Interviewer: Our nanobody covers a surface made mostly of beta strands on a bacterial T9SS C-terminal target domain-containing protein.

The target sequence is: MASVSPNPFNPTAMISYDLPEAADVKLTVYNVAGAEVAQLVNGRRDAGSHVVAFDGSHLASGVYLYKLQAGNLTFTEKMILLK

The starting binder is: EVQLVESGGGLVQAGDSLRLSCTASGRTSSILAMAWFRQAPGKEREFVSVIIWAIGYTDYADSVRGRFSISADSAKNTVYLQMNSLKPEDTAVYYCAVGIGTVFPVGDREENYDHWGQGTQVTVSS

How do they meet?

Designer: The binder's CDR1 and CDR2 loops rest on target Thr12, Met14, Val51 and Ala53, while CDR3 runs along the strand from Val51 to Asp55. Numbering is sequential along each chain, with no antibody scheme. All structures and binding effects here are computed, not measured, and may be mistaken. Each candidate is compared with the template, the best design so far.

Interviewer: Is the binder substitution L32Q likely to harm binding?

Designer: Yes, it is predicted to be very harmful. Leu32 in CDR1 rests against target Ala53, and glutamine leaves no reliable binding pose. A polar amide probably suits that methyl group poorly.

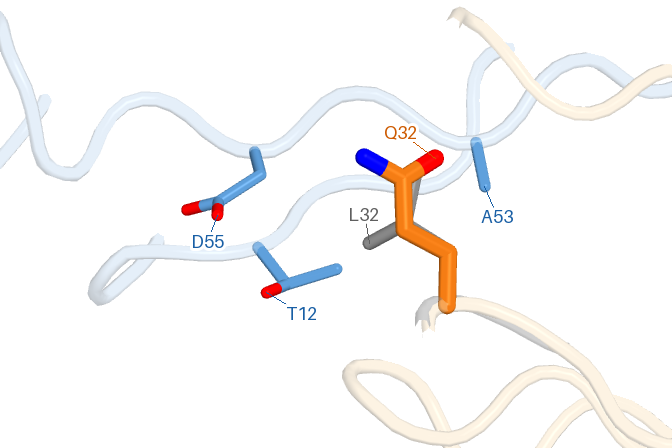
L32Q overlaid on the template, with the old side chain gray, the new one orange, and target Thr12, Ala53 and Asp55 blue. In every panel, a dashed line is a polar contact in that particular model; the text follows the consensus of the predictions, so the two can differ.

Interviewer: How would Y57S change the interaction?

Designer: It would weaken it greatly, by prediction. Tyr57 in CDR2 covers target Met14 and Val51. Serine is probably too small to span those nonpolar side chains, and the binder's placement becomes uncertain.

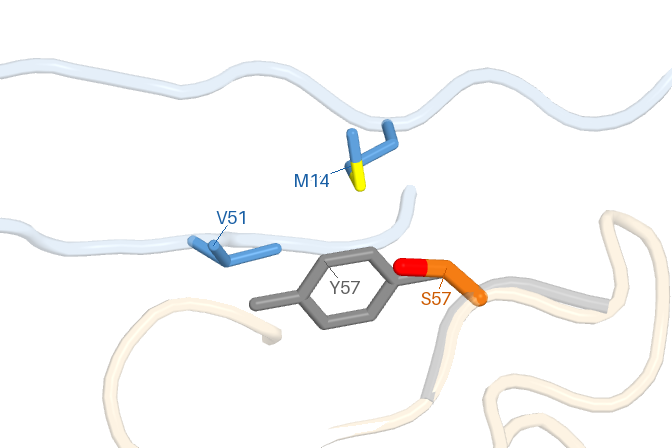
Y57S overlaid on the template, beside target Met14 and Val51.

Interviewer: Could F104S give the binder a tighter hold?

Designer: No, a much looser hold is expected, with no dependable pose. Phe104 in CDR3 forms a backbone hydrogen bond with target Ala53. Serine could do that too, so this contact doesn't explain the loss.

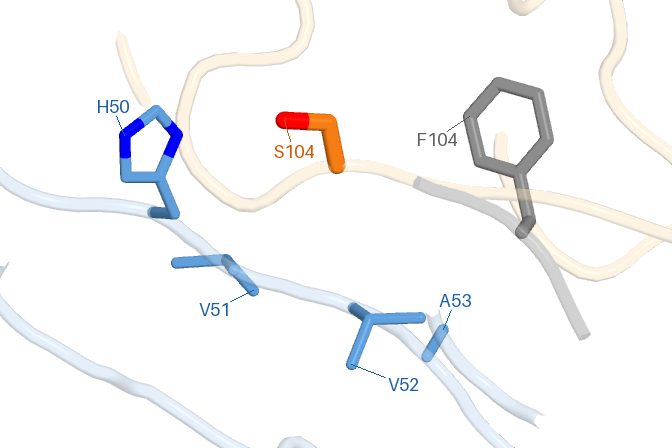
F104S overlaid on the template, beside target His50, Val51, Val52 and Ala53.

Interviewer: Is L32F likely to hurt binding?

Designer: Yes, severely in the prediction. Leucine fits against target Ala53, but phenylalanine yields no convincing complex. Both are hydrophobic, so the ring may simply be too bulky.

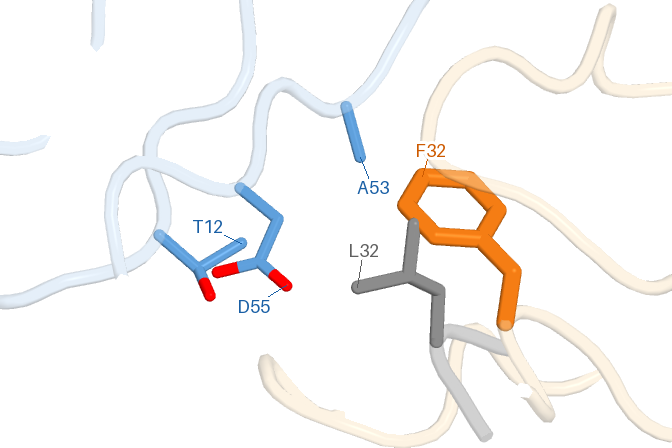
L32F near target Thr12, Ala53 and Asp55.

Interviewer: What would T102I do to the interaction?

Designer: It is predicted to weaken it sharply. Thr102 in CDR3 bonds backbone to backbone with target Asp55 and leans on His58. With isoleucine, the pose is unresolved, perhaps because these polar neighbors favor a small side chain with a hydroxyl.

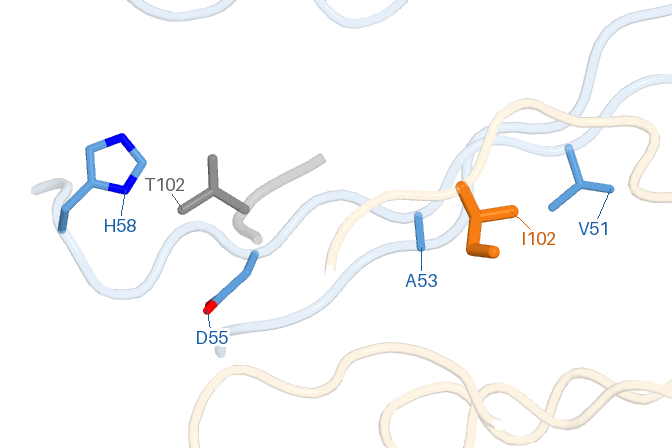
T102I overlaid on the template, beside target Val51, Ala53, Asp55 and His58.

Interviewer: Could G101A tighten the hold?

Designer: No, the modelled hold is far looser. Gly101 in CDR3 only grazes target Asp55, yet the alanine version cannot be placed reliably. The loop may need glycine's small size or backbone freedom.

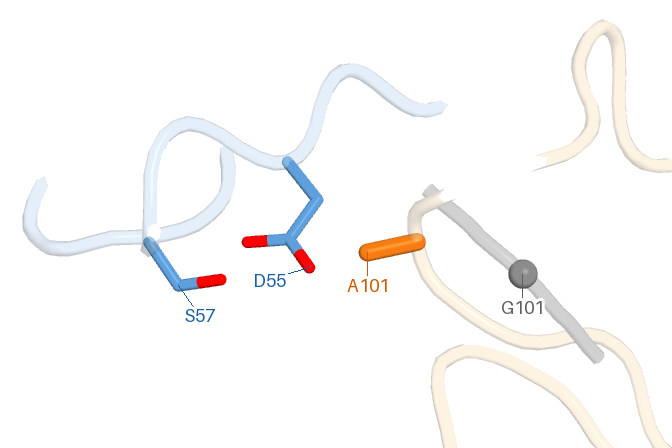
G101A near target Asp55 and Ser57.

Interviewer: Is I55V likely to be harmful?

Designer: No, it is predicted to be beneficial, and this candidate becomes the template. Valine in CDR2 sits against target Thr12 and Met14, as isoleucine does. It is one carbon smaller, but the unchanged contacts leave the gain unexplained.

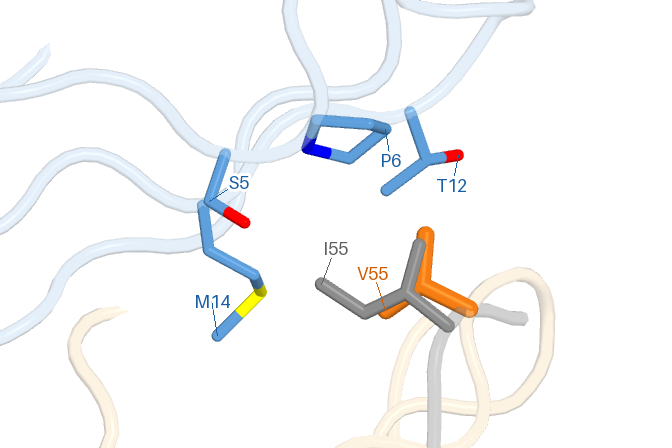
I55V near target Ser5, Pro6, Thr12 and Met14.

Interviewer: How would I52V affect the interaction?

Designer: It isn't expected to change it much. Either hydrophobic residue at this CDR2 position meets target Met14 and Ala53. Binder Tyr57 also regains contact with target Val51, without a clear benefit, so the template keeps Ile52.

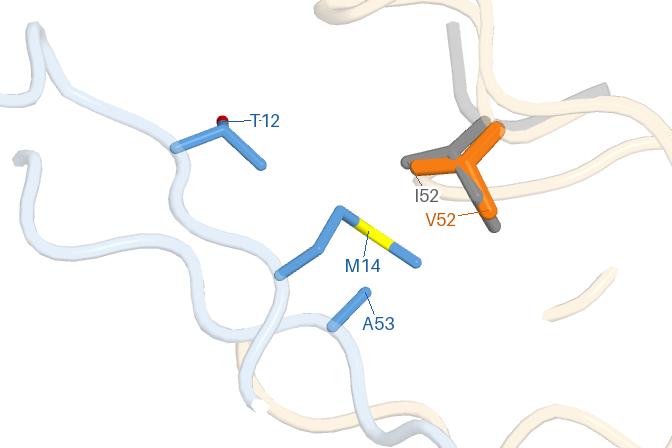
I52V near target Thr12, Met14 and Ala53.

Interviewer: Could V106K give a firmer grip?

Designer: No, the computed grip is much weaker. Val106 in CDR3 both packs against target Val51 and hydrogen-bonds to its backbone. Lysine gives no trustworthy pose, plausibly because its long, charged side chain disrupts that close pairing.

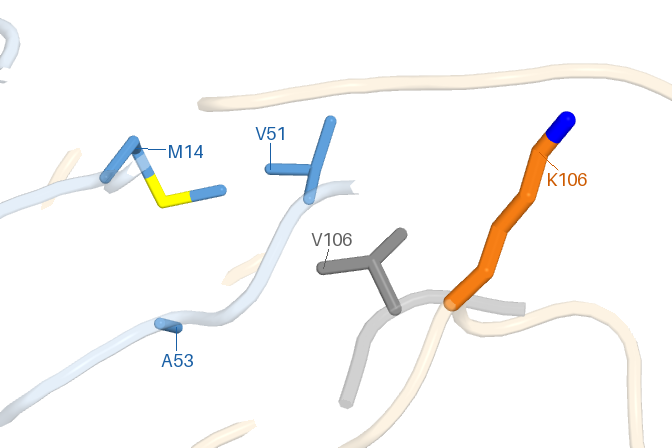
V106K overlaid on the template, beside target Met14, Val51 and Ala53.

Interviewer: Is P105E likely to damage binding?

Designer: No, a large benefit is predicted. Pro105 in CDR3 only brushes target Val51 and Val52. Glutamate lies against target Val41, Arg45 and Val52 and forms a salt bridge with Arg45. Charge pairing and fuller packing probably account for the gain, and Glu105 joins Val55 in the template.

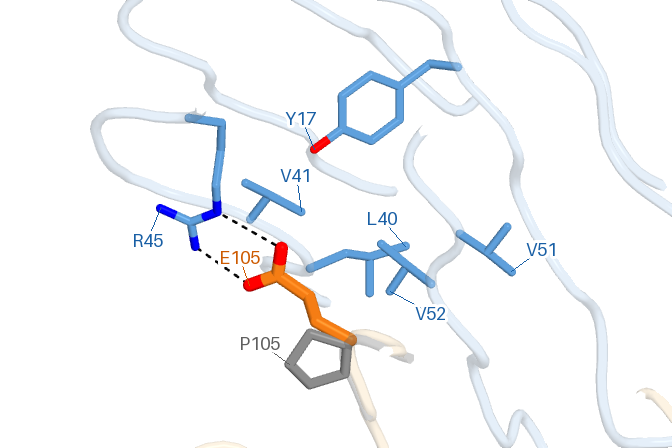
P105E near target Tyr17, Leu40, Val41, Arg45, Val51 and Val52.

Interviewer: How would I52T change the interaction?

Designer: It would weaken it, according to the prediction. In this template Ile52 contacts target Ala53, whereas threonine merely skims Met14. Binder Val55 also loses its contact with target Thr12. Since the similarly sized valine is tolerated, polarity is the likelier problem.

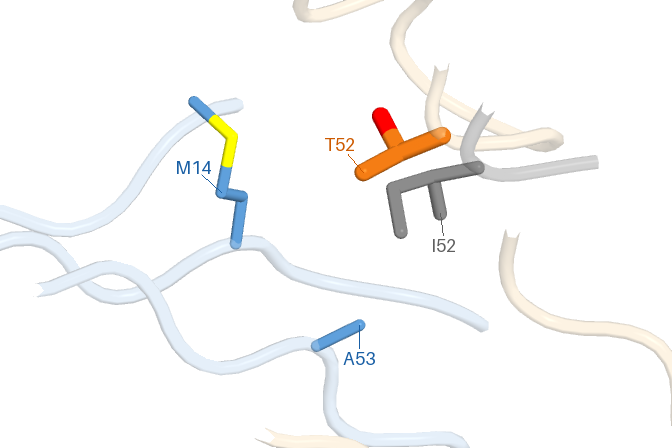
I52T near target Met14 and Ala53.

Interviewer: Could F104P make the hold tighter?

Designer: No, it is modelled as far looser, with no settled pose. Proline lacks an amide hydrogen and restricts the backbone, which could disturb Phe104's pairing with target Ala53. Serine also fares badly, so the phenylalanine side chain may itself help shape the loop.

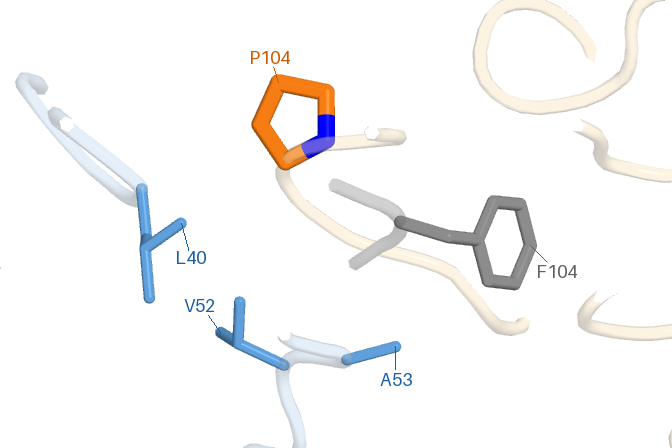
F104P near target Leu40, Val52 and Ala53.

Interviewer: Is I52Y likely to impair binding?

Designer: Yes, the predicted harm is large. Isoleucine's contact with target Ala53 gives way to an uncertain arrangement of the chains. Tyrosine is probably too big for this spot.

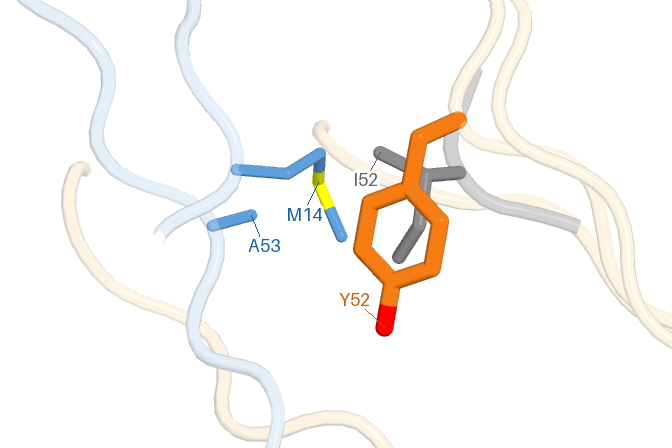
I52Y near target Met14 and Ala53.

Interviewer: How would W53E alter the interaction?

Designer: It is expected to strengthen it, so Glu53 enters the template. Neither tryptophan nor glutamate at this CDR2 position touches the target consistently, though binder Val55 gains a contact with target Ala13. The effect may be indirect, through a shift in the loop.

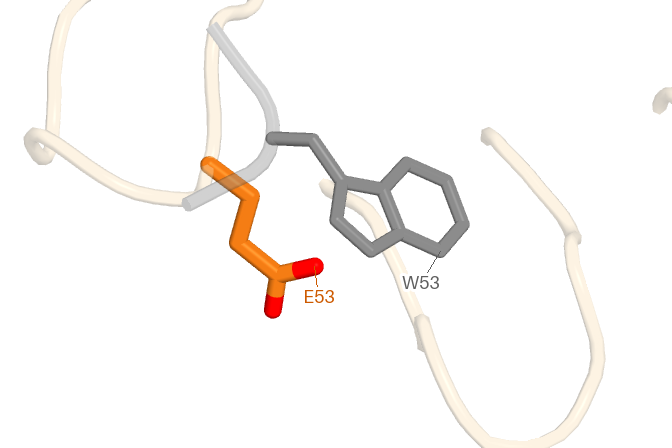
W53E, with no target residue close enough to be drawn.

Interviewer: Could L32I improve the grip?

Designer: No, the predicted grip stays similar, and the template keeps Leu32. Isoleucine preserves the contact with target Ala53, presumably because it matches leucine in size and nonpolar character.

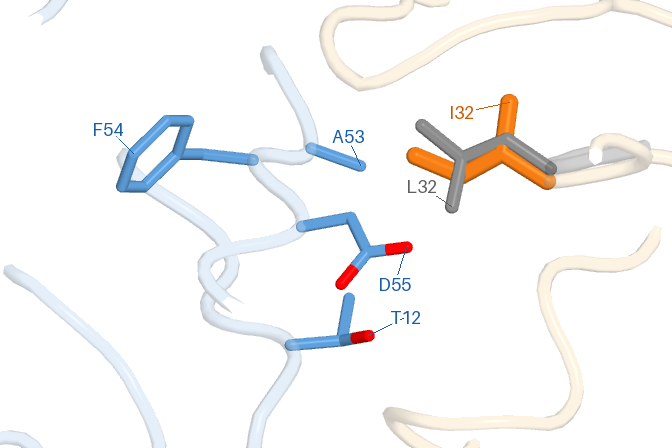
L32I near target Thr12, Ala53, Phe54 and Asp55.

Interviewer: Is V55I likely to be harmful?

Designer: No, it is computed to be about neutral. Both residues lie against target Thr12, Ala13 and Met14. Val55 stays, but its earlier advantage doesn't reappear alongside Glu53 and Glu105, so that preference may depend on context.

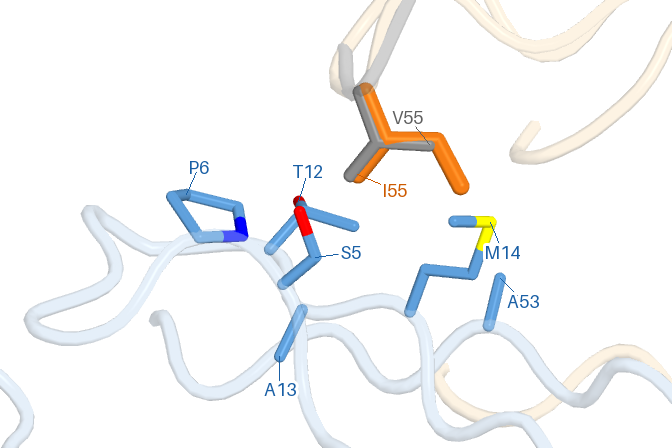
V55I near target Ser5, Pro6, Thr12, Ala13, Met14 and Ala53.

Interviewer: What would L32T do to the interaction?

Designer: The prediction is a weaker interaction. Leu32 packs against target Ala53, which threonine hardly reaches. A shorter, more polar side chain seems to cover that surface less well.

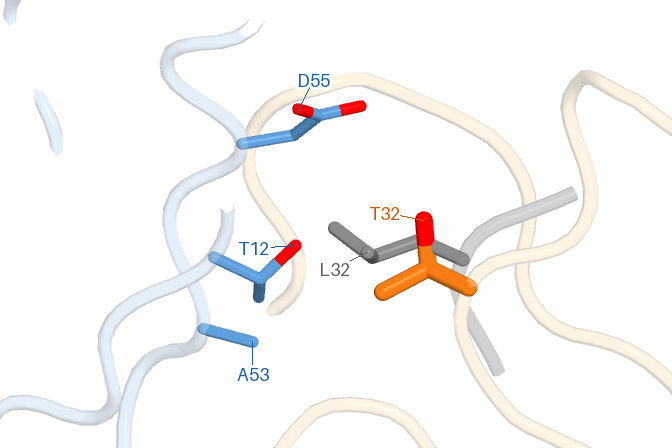
L32T near target Thr12, Ala53 and Asp55.

Interviewer: Which design comes out best overall?

Designer: The one carrying W53E/I55V/P105E. It is predicted to bind far better than the starting nanobody, and its interface is modelled with confidence.

Its sequence is: EVQLVESGGGLVQAGDSLRLSCTASGRTSSILAMAWFRQAPGKEREFVSVIIEAVGYTDYADSVRGRFSISADSAKNTVYLQMNSLKPEDTAVYYCAVGIGTVFEVGDREENYDHWGQGTQVTVSS

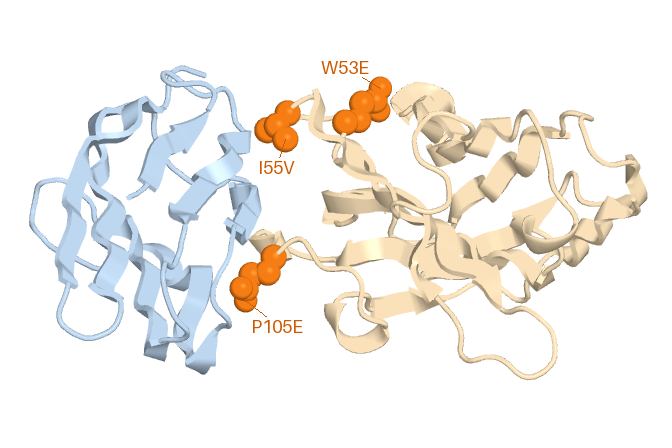
The whole final complex, with the target pale blue, the binder pale orange and the W53E/I55V/P105E side chains as orange spheres.

Interviewer: So what does this target want from a binder?

Designer: The predictions favor a CDR3 that pairs with the target's strand, through backbone hydrogen bonds from binder Thr102, Phe104 and Val106 to target Asp55, Ala53 and Val51, respectively. They favor keeping those three side chains and binder Gly101, even though the bonds themselves use only backbone atoms. The largest gain comes from glutamate at binder position 105, within reach of target Arg45.

Beside that pairing, they favor medium-sized aliphatic residues on the binder: leucine or isoleucine at 32 and isoleucine or valine at 52, both against target Ala53, and valine or isoleucine at 55, over target Thr12 and Met14. Binder Tyr57 is worth keeping across target Met14 and Val51, and glutamate is preferred to tryptophan at binder position 53, despite making no steady contact.

On the binder, the predictions argue against polar or aromatic replacements at 32 and 52, serine at 57, alanine at 101, isoleucine at 102, serine or proline at 104, and lysine at 106.